# Mutations in a minibinder against a Lichtheimia Nudix hydrolase domain-containing protein

Target sequence: MLTASNPRPTGFPMAESNPPMAEKPKKKKPIRQAVGVVVGDPATGRILMLTSRKRQGALVLPRGERAEGEEADAAALRVLQEEGSIQATGVLNRLGTYIEANKRGKTIAHHWMYEIPYTRTTIITKRPPLPTSSAASQGEDEENNERTRVWVTFEQALQATMDRPMSRLALTNSSFAKHRQ

Starting binder sequence: QRPYEMSPKANLRLLRRLAREGNPEAIELYRRYLEWVARGPDDDEPVDEEGPPSDGSISHQIPLFVAEYLKENQ

This is the structural model for those sequences.
């Protein structure tokens, strides 16, 4: 085949690349690695939820991304500290890995889910009360969409996660599910 | 303790079996799965847990159904 006189007359048409099949690397998105934690009171079955940053009035489980090279349980503890302002022991109960797939059944995310009872033996500290610096606590926290901890019944947690199957799956597999009735 | 992991293929296989056995929720969910697969190009974006509800995203509903079924039938 006689290709045109020059394959590329000028510049680099990178944004409009015509794909020469043989040279294109396999473009696979990395499988997302997410973690989540069911924090519950074993005596009452109440569940720790956090206010959503994106949907005003919605509640979510403590969740976050597992960093490259980070162990999943370490990520879960970090997320509890970062999102829930809770410092916990390393004694998490692993609920499992819940797999998210696309239309062809291809895995696109792993959700590493844990539970921990909220007791004196499992929870070291929680975030101390905010300082009373009125300007900082009002403006900065509001603009940073700081989360509020909300303790709800197990049934309320199920309702709050009705449209989030992986969080709901973690709740239904948790040891706190026995408190639903 | 019991680590839990079930592959998307295993979930779908169980769903299909339950539908053939007459489970009405499995029949409806499998029908929705086939319709979802028949529509449009693939979407490789995982659910944003902070975003809008993942309405009708069948890839998320099948593992929930399977897990709840297995828990109830132990």
């Amino acid at each position: 085949m006689l290709t045109a006189s020059n394959p590329r007359p000028t510049g680099f048409p990178m944004a409009e690349s015509n794909p020469p099949m043989a040279e294109k690397p396999k473009k696979k998105k990395p499988i997302r690695q997410a973690v989540g934690v069911v924090v519950g009171d074993p005596a009452t079955g109440r569940i720790l939820m956090l206010t959503s940053r994106k949907r005003q009035g919605a509640l979510v489980l403590p969740r976050g991304e597992r960093a490259e090279g980070e162990e999943a349980d370490a990520a879960a503890l970090r997320v509890l500290q970062e999102e829930g302002s809770i410092q916990a022991t390393g004694v998490l109960n692993r609920l499992g890995t819940y797999i998210e797939a696309n239309k062809r059944g291809k895995t696109i995310a792993h959700h590493w889910m844990y539970e921990i009872p909220y007791t004196r033996t499992t929870i070291i500290t929680k975030r101390p009360p905010l300082p009373t610096s009125s300007a900082a606590s009002q403006g900065e926290d509001e603009e940073n969409n700081e989360r509020t901890r909300v303790w709800v019944t197990f049934e309320q947690a199920l309702q709050a996660t009705m449209d989030r199957p992986m969080s709901r799956l973690a709740l239904t597999n948790s040891s706190f599910a026995k408190h639903r009735q | 303790q019991r680590p839990y992991e079930m592959s998307p293929k295993a979930n779908l296989r169980l769903l299909r079996r339950l539908a053939r056995e007459g489970n009405p929720e499995a029949i409806e969910l499998y029908r929705r799965y086939l319709e979802w697969v028949a529509r449009g190009p693939d979407d490789d974006e995982p659910v944003d847990e902070e975003g809008p509800p993942s309405d009708g995203s069948i890839s998320h509903q099948i593992p929930l159904f399977v897990a709840e079924y297995l828990k109830e039938n132990q």

The site on this Nudix protein has a strand running from Arg94 to Ala101, a helix that presents Pro165, Met166 and Leu169, and basic loops carrying Lys54, Lys103 and Arg104. The 74-residue binder meets it mainly through its N-terminal segment, the end of helix 2, a long acidic loop and helix 3. All structures and effects on binding come from computation rather than experiment.

Each trial mutates the template, meaning the best design so far, and is compared with it.

## Trial 1: D48T

D48T is predicted to diminish binding sharply. Asp48, in the binder's acidic loop, forms a salt bridge with target Lys54. Threonine removes the charge and branches close to the backbone, which may alter the loop's shape. The variant cannot be placed reliably on the target, so the cause is uncertain. Asp48 stays.

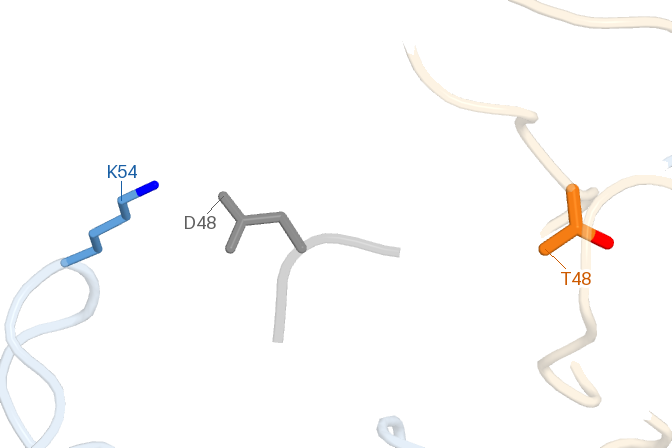
D48T overlaid on the template's pose near target Lys54, with the old side chain gray, the new one orange and target residues blue. Each close-up shows one of several predicted models, with close polar atoms joined by dashes; the text follows the consensus of the predictions, so the two can differ.

## Trial 2: S57Q

With S57Q, the modelled interaction gets stronger. Ser57 in binder helix 3 has no consistent partner, whereas Gln57 hydrogen-bonds to the backbone of target Asp163. The longer side chain probably spans a gap that serine cannot. Elsewhere, binder Pro3 gains contact with target Leu95, and binder Asp44 pairs with target Lys106. This variant becomes the template.

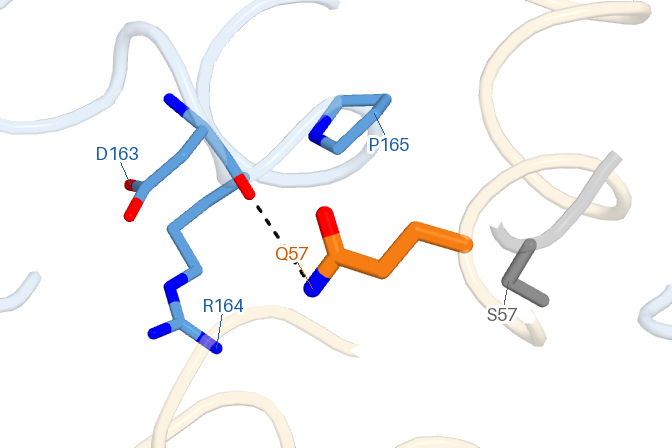
S57Q with target Asp163, Arg164 and Pro165.

## Trial 3: H60L

H60L leaves predicted binding essentially unchanged. His60 in binder helix 3 hydrogen-bonds to target Glu100 and rests against Glu100, Pro165 and Met166. Leucine gives up the hydrogen bond but keeps the packing and adds target His111, so nonpolar contact may offset the polar loss. The template keeps His60.

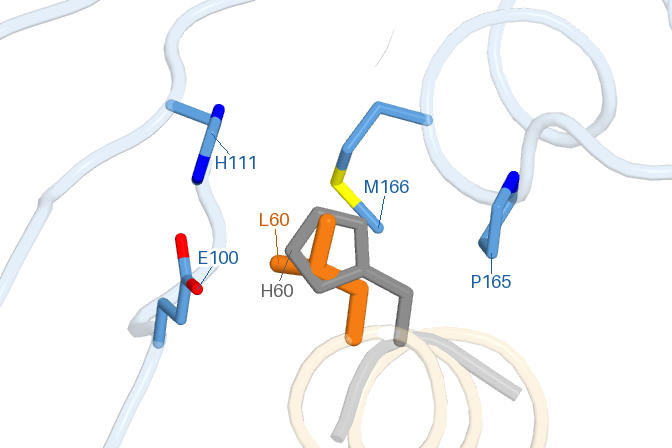
H60L with target Glu100, His111, Pro165 and Met166.

## Trial 4: R39P

The modelled interaction gets much weaker with R39P, which is discarded. Binder Arg39, in the loop after helix 2, only grazes target Lys103, so lost direct contact explains little. Proline restricts the backbone and might distort the loop, but the variant has no dependable bound structure in which to check this.

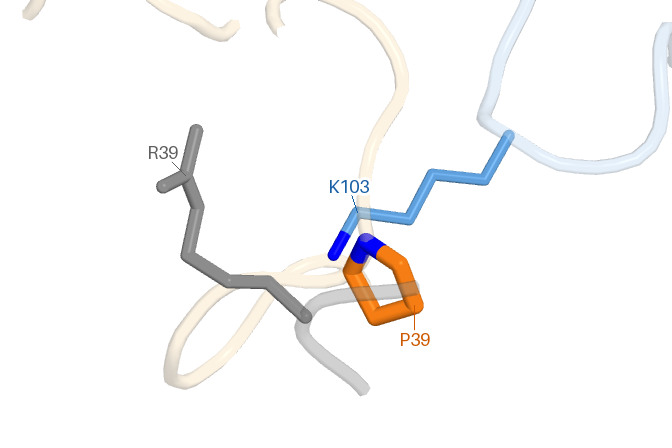
R39P overlaid on the template's pose near target Lys103.

## Trial 5: R39E+A67I

Together, R39E+A67I are predicted to diminish binding greatly, and neither is kept. Both binder positions make only marginal contact in the template: Arg39 with target Lys103, and Ala67, in helix 3, with target Leu169. The variant's placement is uncertain. Another negative charge in the acidic loop or extra bulk on the helix could be responsible, and this trial cannot separate them.

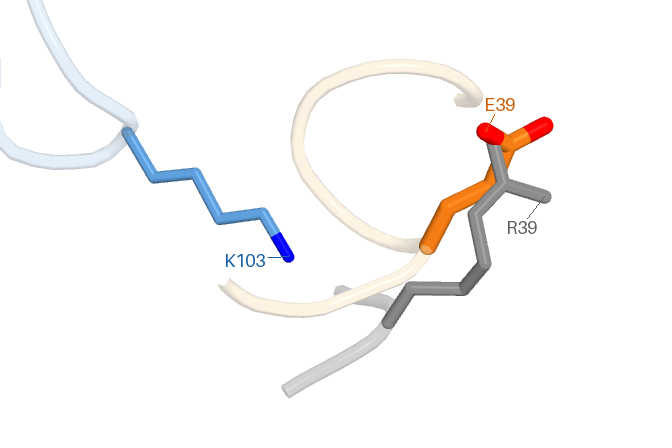
R39E overlaid on the template's pose near target Lys103.

## Trial 6: D48E

D48E makes the modelled interaction far weaker and is dropped. In this template, binder Asp48 pairs with target Lys54, and its backbone hydrogen-bonds to target Arg164. Glutamate keeps the charge and adds a methylene group, yet no convincing complex emerges. Negative charge alone is apparently insufficient at this loop position.

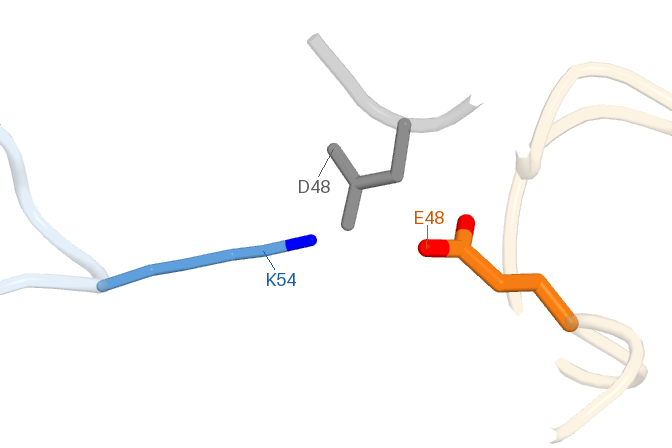
D48E overlaid on the template's pose near target Lys54.

## Trial 7: W36E

Predicted binding diminishes steeply with W36E. Trp36 in binder helix 2 lies against target Asn102 and Lys103, and its backbone hydrogen-bonds to Lys103. A nearby lysine might seem to invite glutamate, but the variant finds no well-defined position on the target. The broad indole ring probably supplies packing that a small acid cannot replace, and the template retains it.

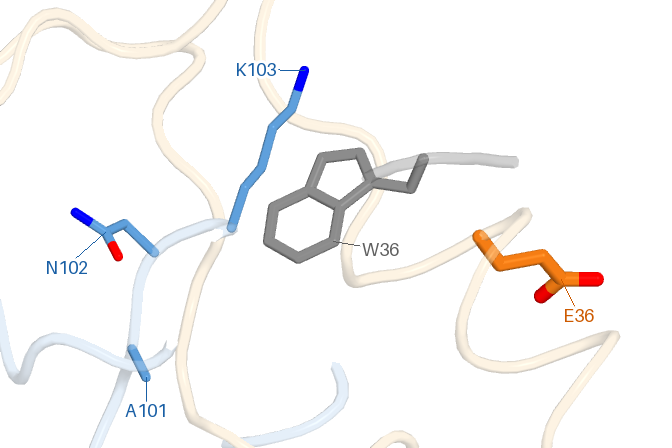
W36E overlaid on the template's pose near target Ala101, Asn102 and Lys103.

## Trial 8: Q61D

Q61D is predicted to diminish binding by a wide margin. Gln61 in binder helix 3 sits against target Pro165, while Asp61 instead forms a salt bridge with target Arg168. Binder Leu64 also loses its contact with Pro165. Covering this proline may be worth more than the new charge pair, and aspartate is also poorly suited to helices. Gln61 stays.

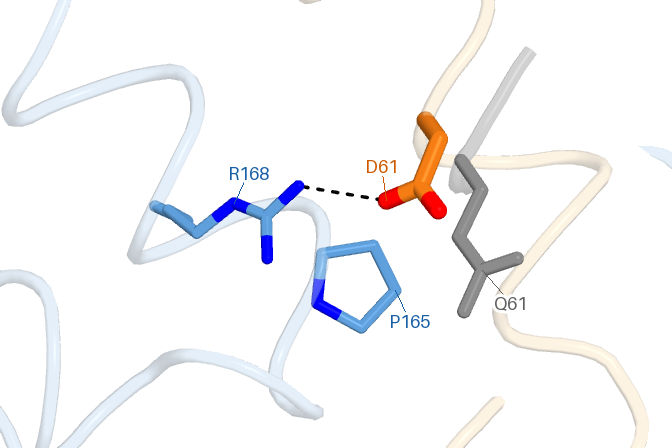
Q61D with target Pro165 and Arg168.

## Trial 9: H60Y

With H60Y, the modelled interaction becomes much weaker, and the template stands. Like histidine, tyrosine hydrogen-bonds to target Glu100 and touches Glu100, Pro165 and Met166, so the local contacts do not explain the result. Farther away, binder Pro3, Tyr4 and Glu45 lose contacts with target Leu95, Tyr98 and Lys29, respectively. The larger ring may shift how the whole binder sits.

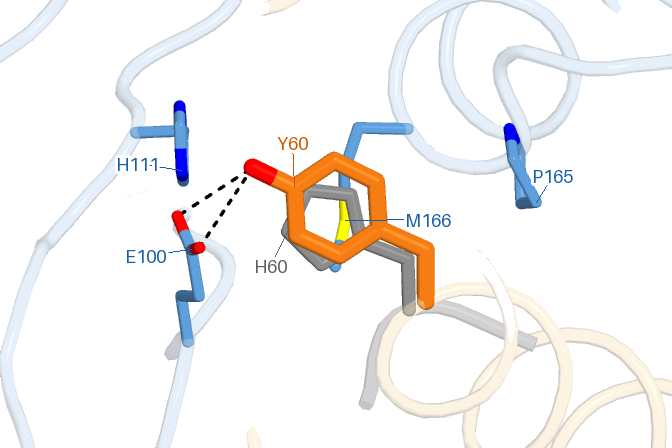
H60Y with target Glu100, His111, Pro165 and Met166.

## Trial 10: H60A

H60A is predicted to diminish binding and is not adopted. Binder Ala60 still touches target Pro165 but no longer reaches Glu100 or Met166. Since leucine also lacks the hydrogen bond to Glu100 and is tolerated, lost packing is the likelier cause.

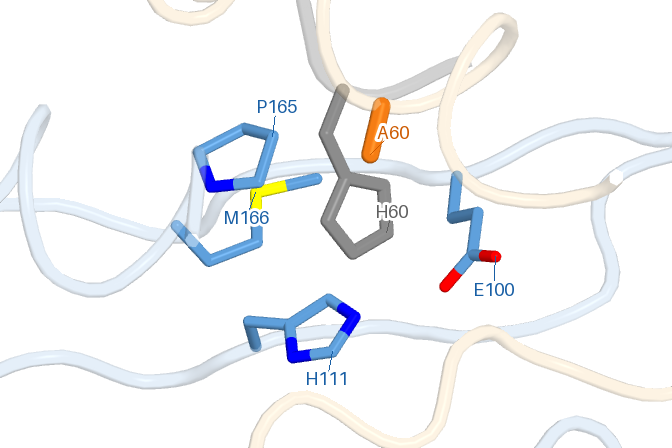
H60A with target Glu100, His111, Pro165 and Met166.

## Trial 11: E49R+Q57G

The modelled interaction gets far weaker with E49R+Q57G, and both are discarded. Glu49 in the binder's loop forms salt bridges with target Arg32 and Arg63 and hydrogen-bonds to His111, while binder Gln57 bonds to the backbone of target Asp163. Arginine would probably be repelled by this basic patch, and glycine removes a bonding side chain and may loosen helix 3. With no trustworthy complex and no single mutants, neither can be blamed alone.

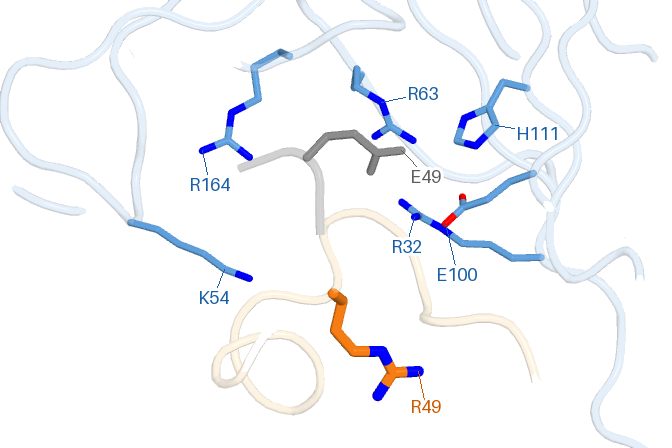
E49R overlaid on the template's pose near target Arg32, Lys54, Arg63, Glu100, His111 and Arg164.

## Trial 12: H60L+K71R

H60L+K71R is predicted to boost binding, and both mutations enter the template. Binder Leu60 again nestles against target Glu100, His111, Pro165 and Met166. Near the end of helix 3, binder Lys71 hydrogen-bonds to target Asn173 and the Thr172 backbone; Arg71 keeps the Asn173 bond and instead leans on Thr172. Because H60L alone is neutral, the gain seems to come from K71R or from the combination.

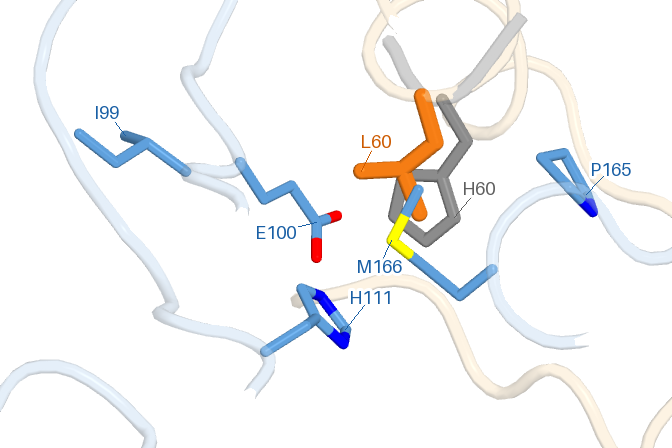
H60L with target Ile99, Glu100, His111, Pro165 and Met166.

## Trial 13: P63M

P63M strengthens the modelled interaction and is carried forward. Pro63 in binder helix 3 makes no lasting contact, whereas Met63 reaches target Tyr98, Met166 and Leu169. Binder Tyr4 and Ala67 also settle against Leu169. A flexible, nonpolar side chain plausibly fills this hydrophobic patch, and removing proline may also make the helix more regular.

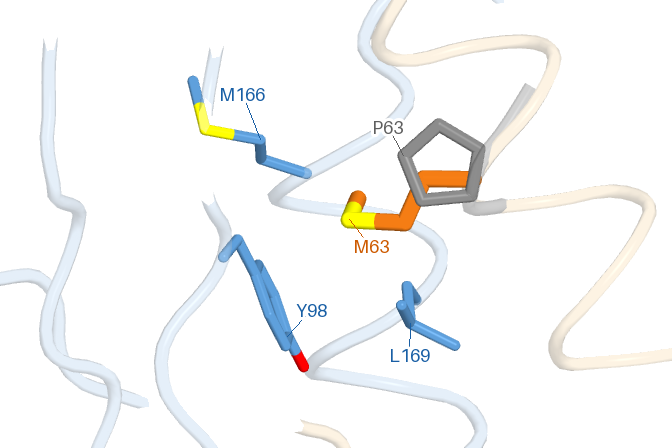
P63M with target Tyr98, Met166 and Leu169.

## Trial 14: D48Q

Predicted binding holds about level with D48Q, so the template keeps Asp48. Binder Gln48 loses the salt bridge to target Lys54 and only brushes Arg164, while binder Glu49 regains a salt bridge with target Arg63. The Lys54 pairing thus appears dispensable, at least in this template. The contacts do not explain why glutamine is tolerated when threonine and glutamate, in earlier templates, are not.

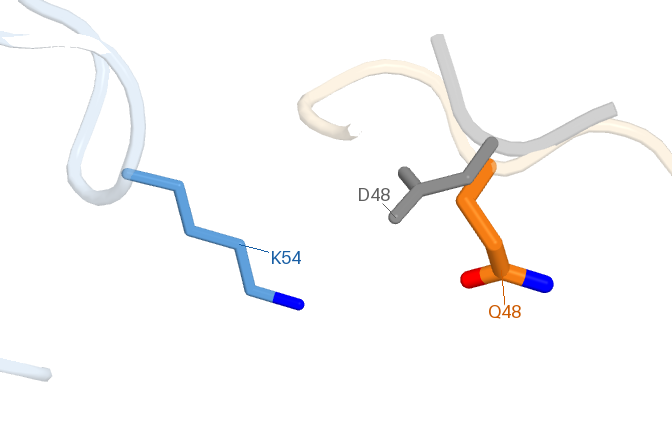
D48Q with target Lys54.

## Trial 15: R71Q

R71Q is predicted to boost binding and is kept. Binder Arg71 touches and hydrogen-bonds to target Thr172 in this template, whereas Gln71 bonds to Asn173. Binder Ser59 also gains a hydrogen bond to the backbone of target Ala101. Positive charge seems unnecessary at position 71, but lysine and arginine also reach Asn173 in earlier designs, so that bond alone may not explain the gain.

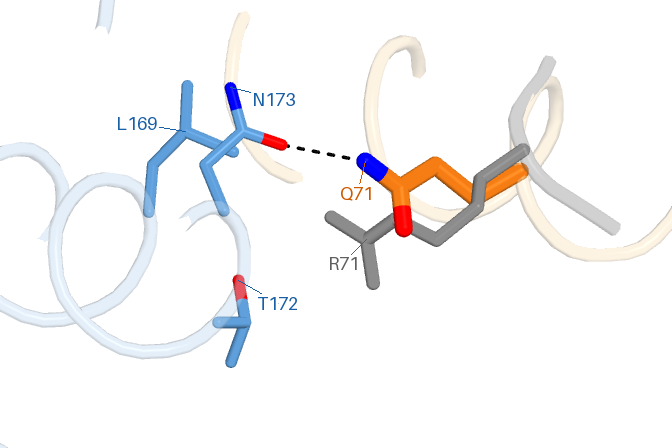
R71Q with target Leu169, Thr172 and Asn173.

## The design with S57Q+H60L+P63M+K71Q

The best design overall carries these four mutations, and its modelled interaction is much stronger than that of the starting binder, with a confidently predicted interface.

Final binder sequence: QRPYEMSPKANLRLLRRLAREGNPEAIELYRRYLEWVARGPDDDEPVDEEGPPSDGQISLQIMLFVAEYLQENQ

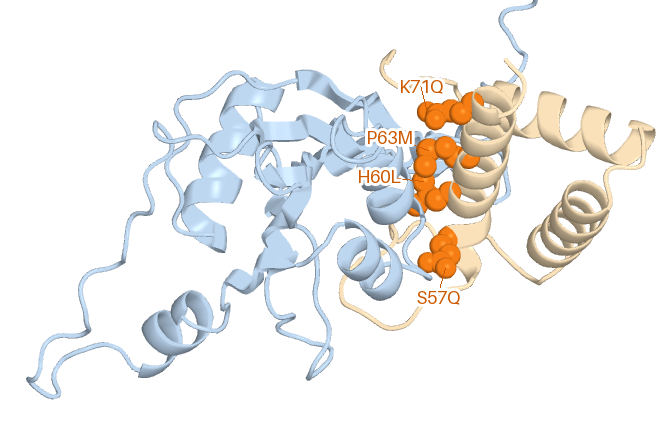
The final complex, with the target pale blue, the binder pale orange and the side chains that differ from the start as orange spheres.

## What the target wants from a binder

The predictions favor a helix 3 that covers the target's nonpolar surface at Tyr98, Pro165, Met166 and Leu169. Methionine suits binder position 63, alongside Leu64 and Ala67. Position 60 prefers a medium-sized side chain, leucine or histidine. Neutral glutamines suit the edges, hydrogen-bonding from positions 57 and 71 and covering target Pro165 from position 61.

Outside that helix, the favored design keeps its original residues. Binder Tyr4, never mutated here, pairs through its backbone with the target strand, and Trp36 lays a large aromatic ring against target Asn102 and Lys103. The binder's acidic loop, including Asp48, Glu49 and Glu50, faces a basic part of the target, although glutamine can also serve at position 48.

The predictions disfavor alanine or tyrosine at binder position 60, proline at 39, threonine or glutamate at 48, and the pairs R39E+A67I and E49R+Q57G. They also argue against trading packing for an acid at 36 or 61, even with a target lysine or arginine close by.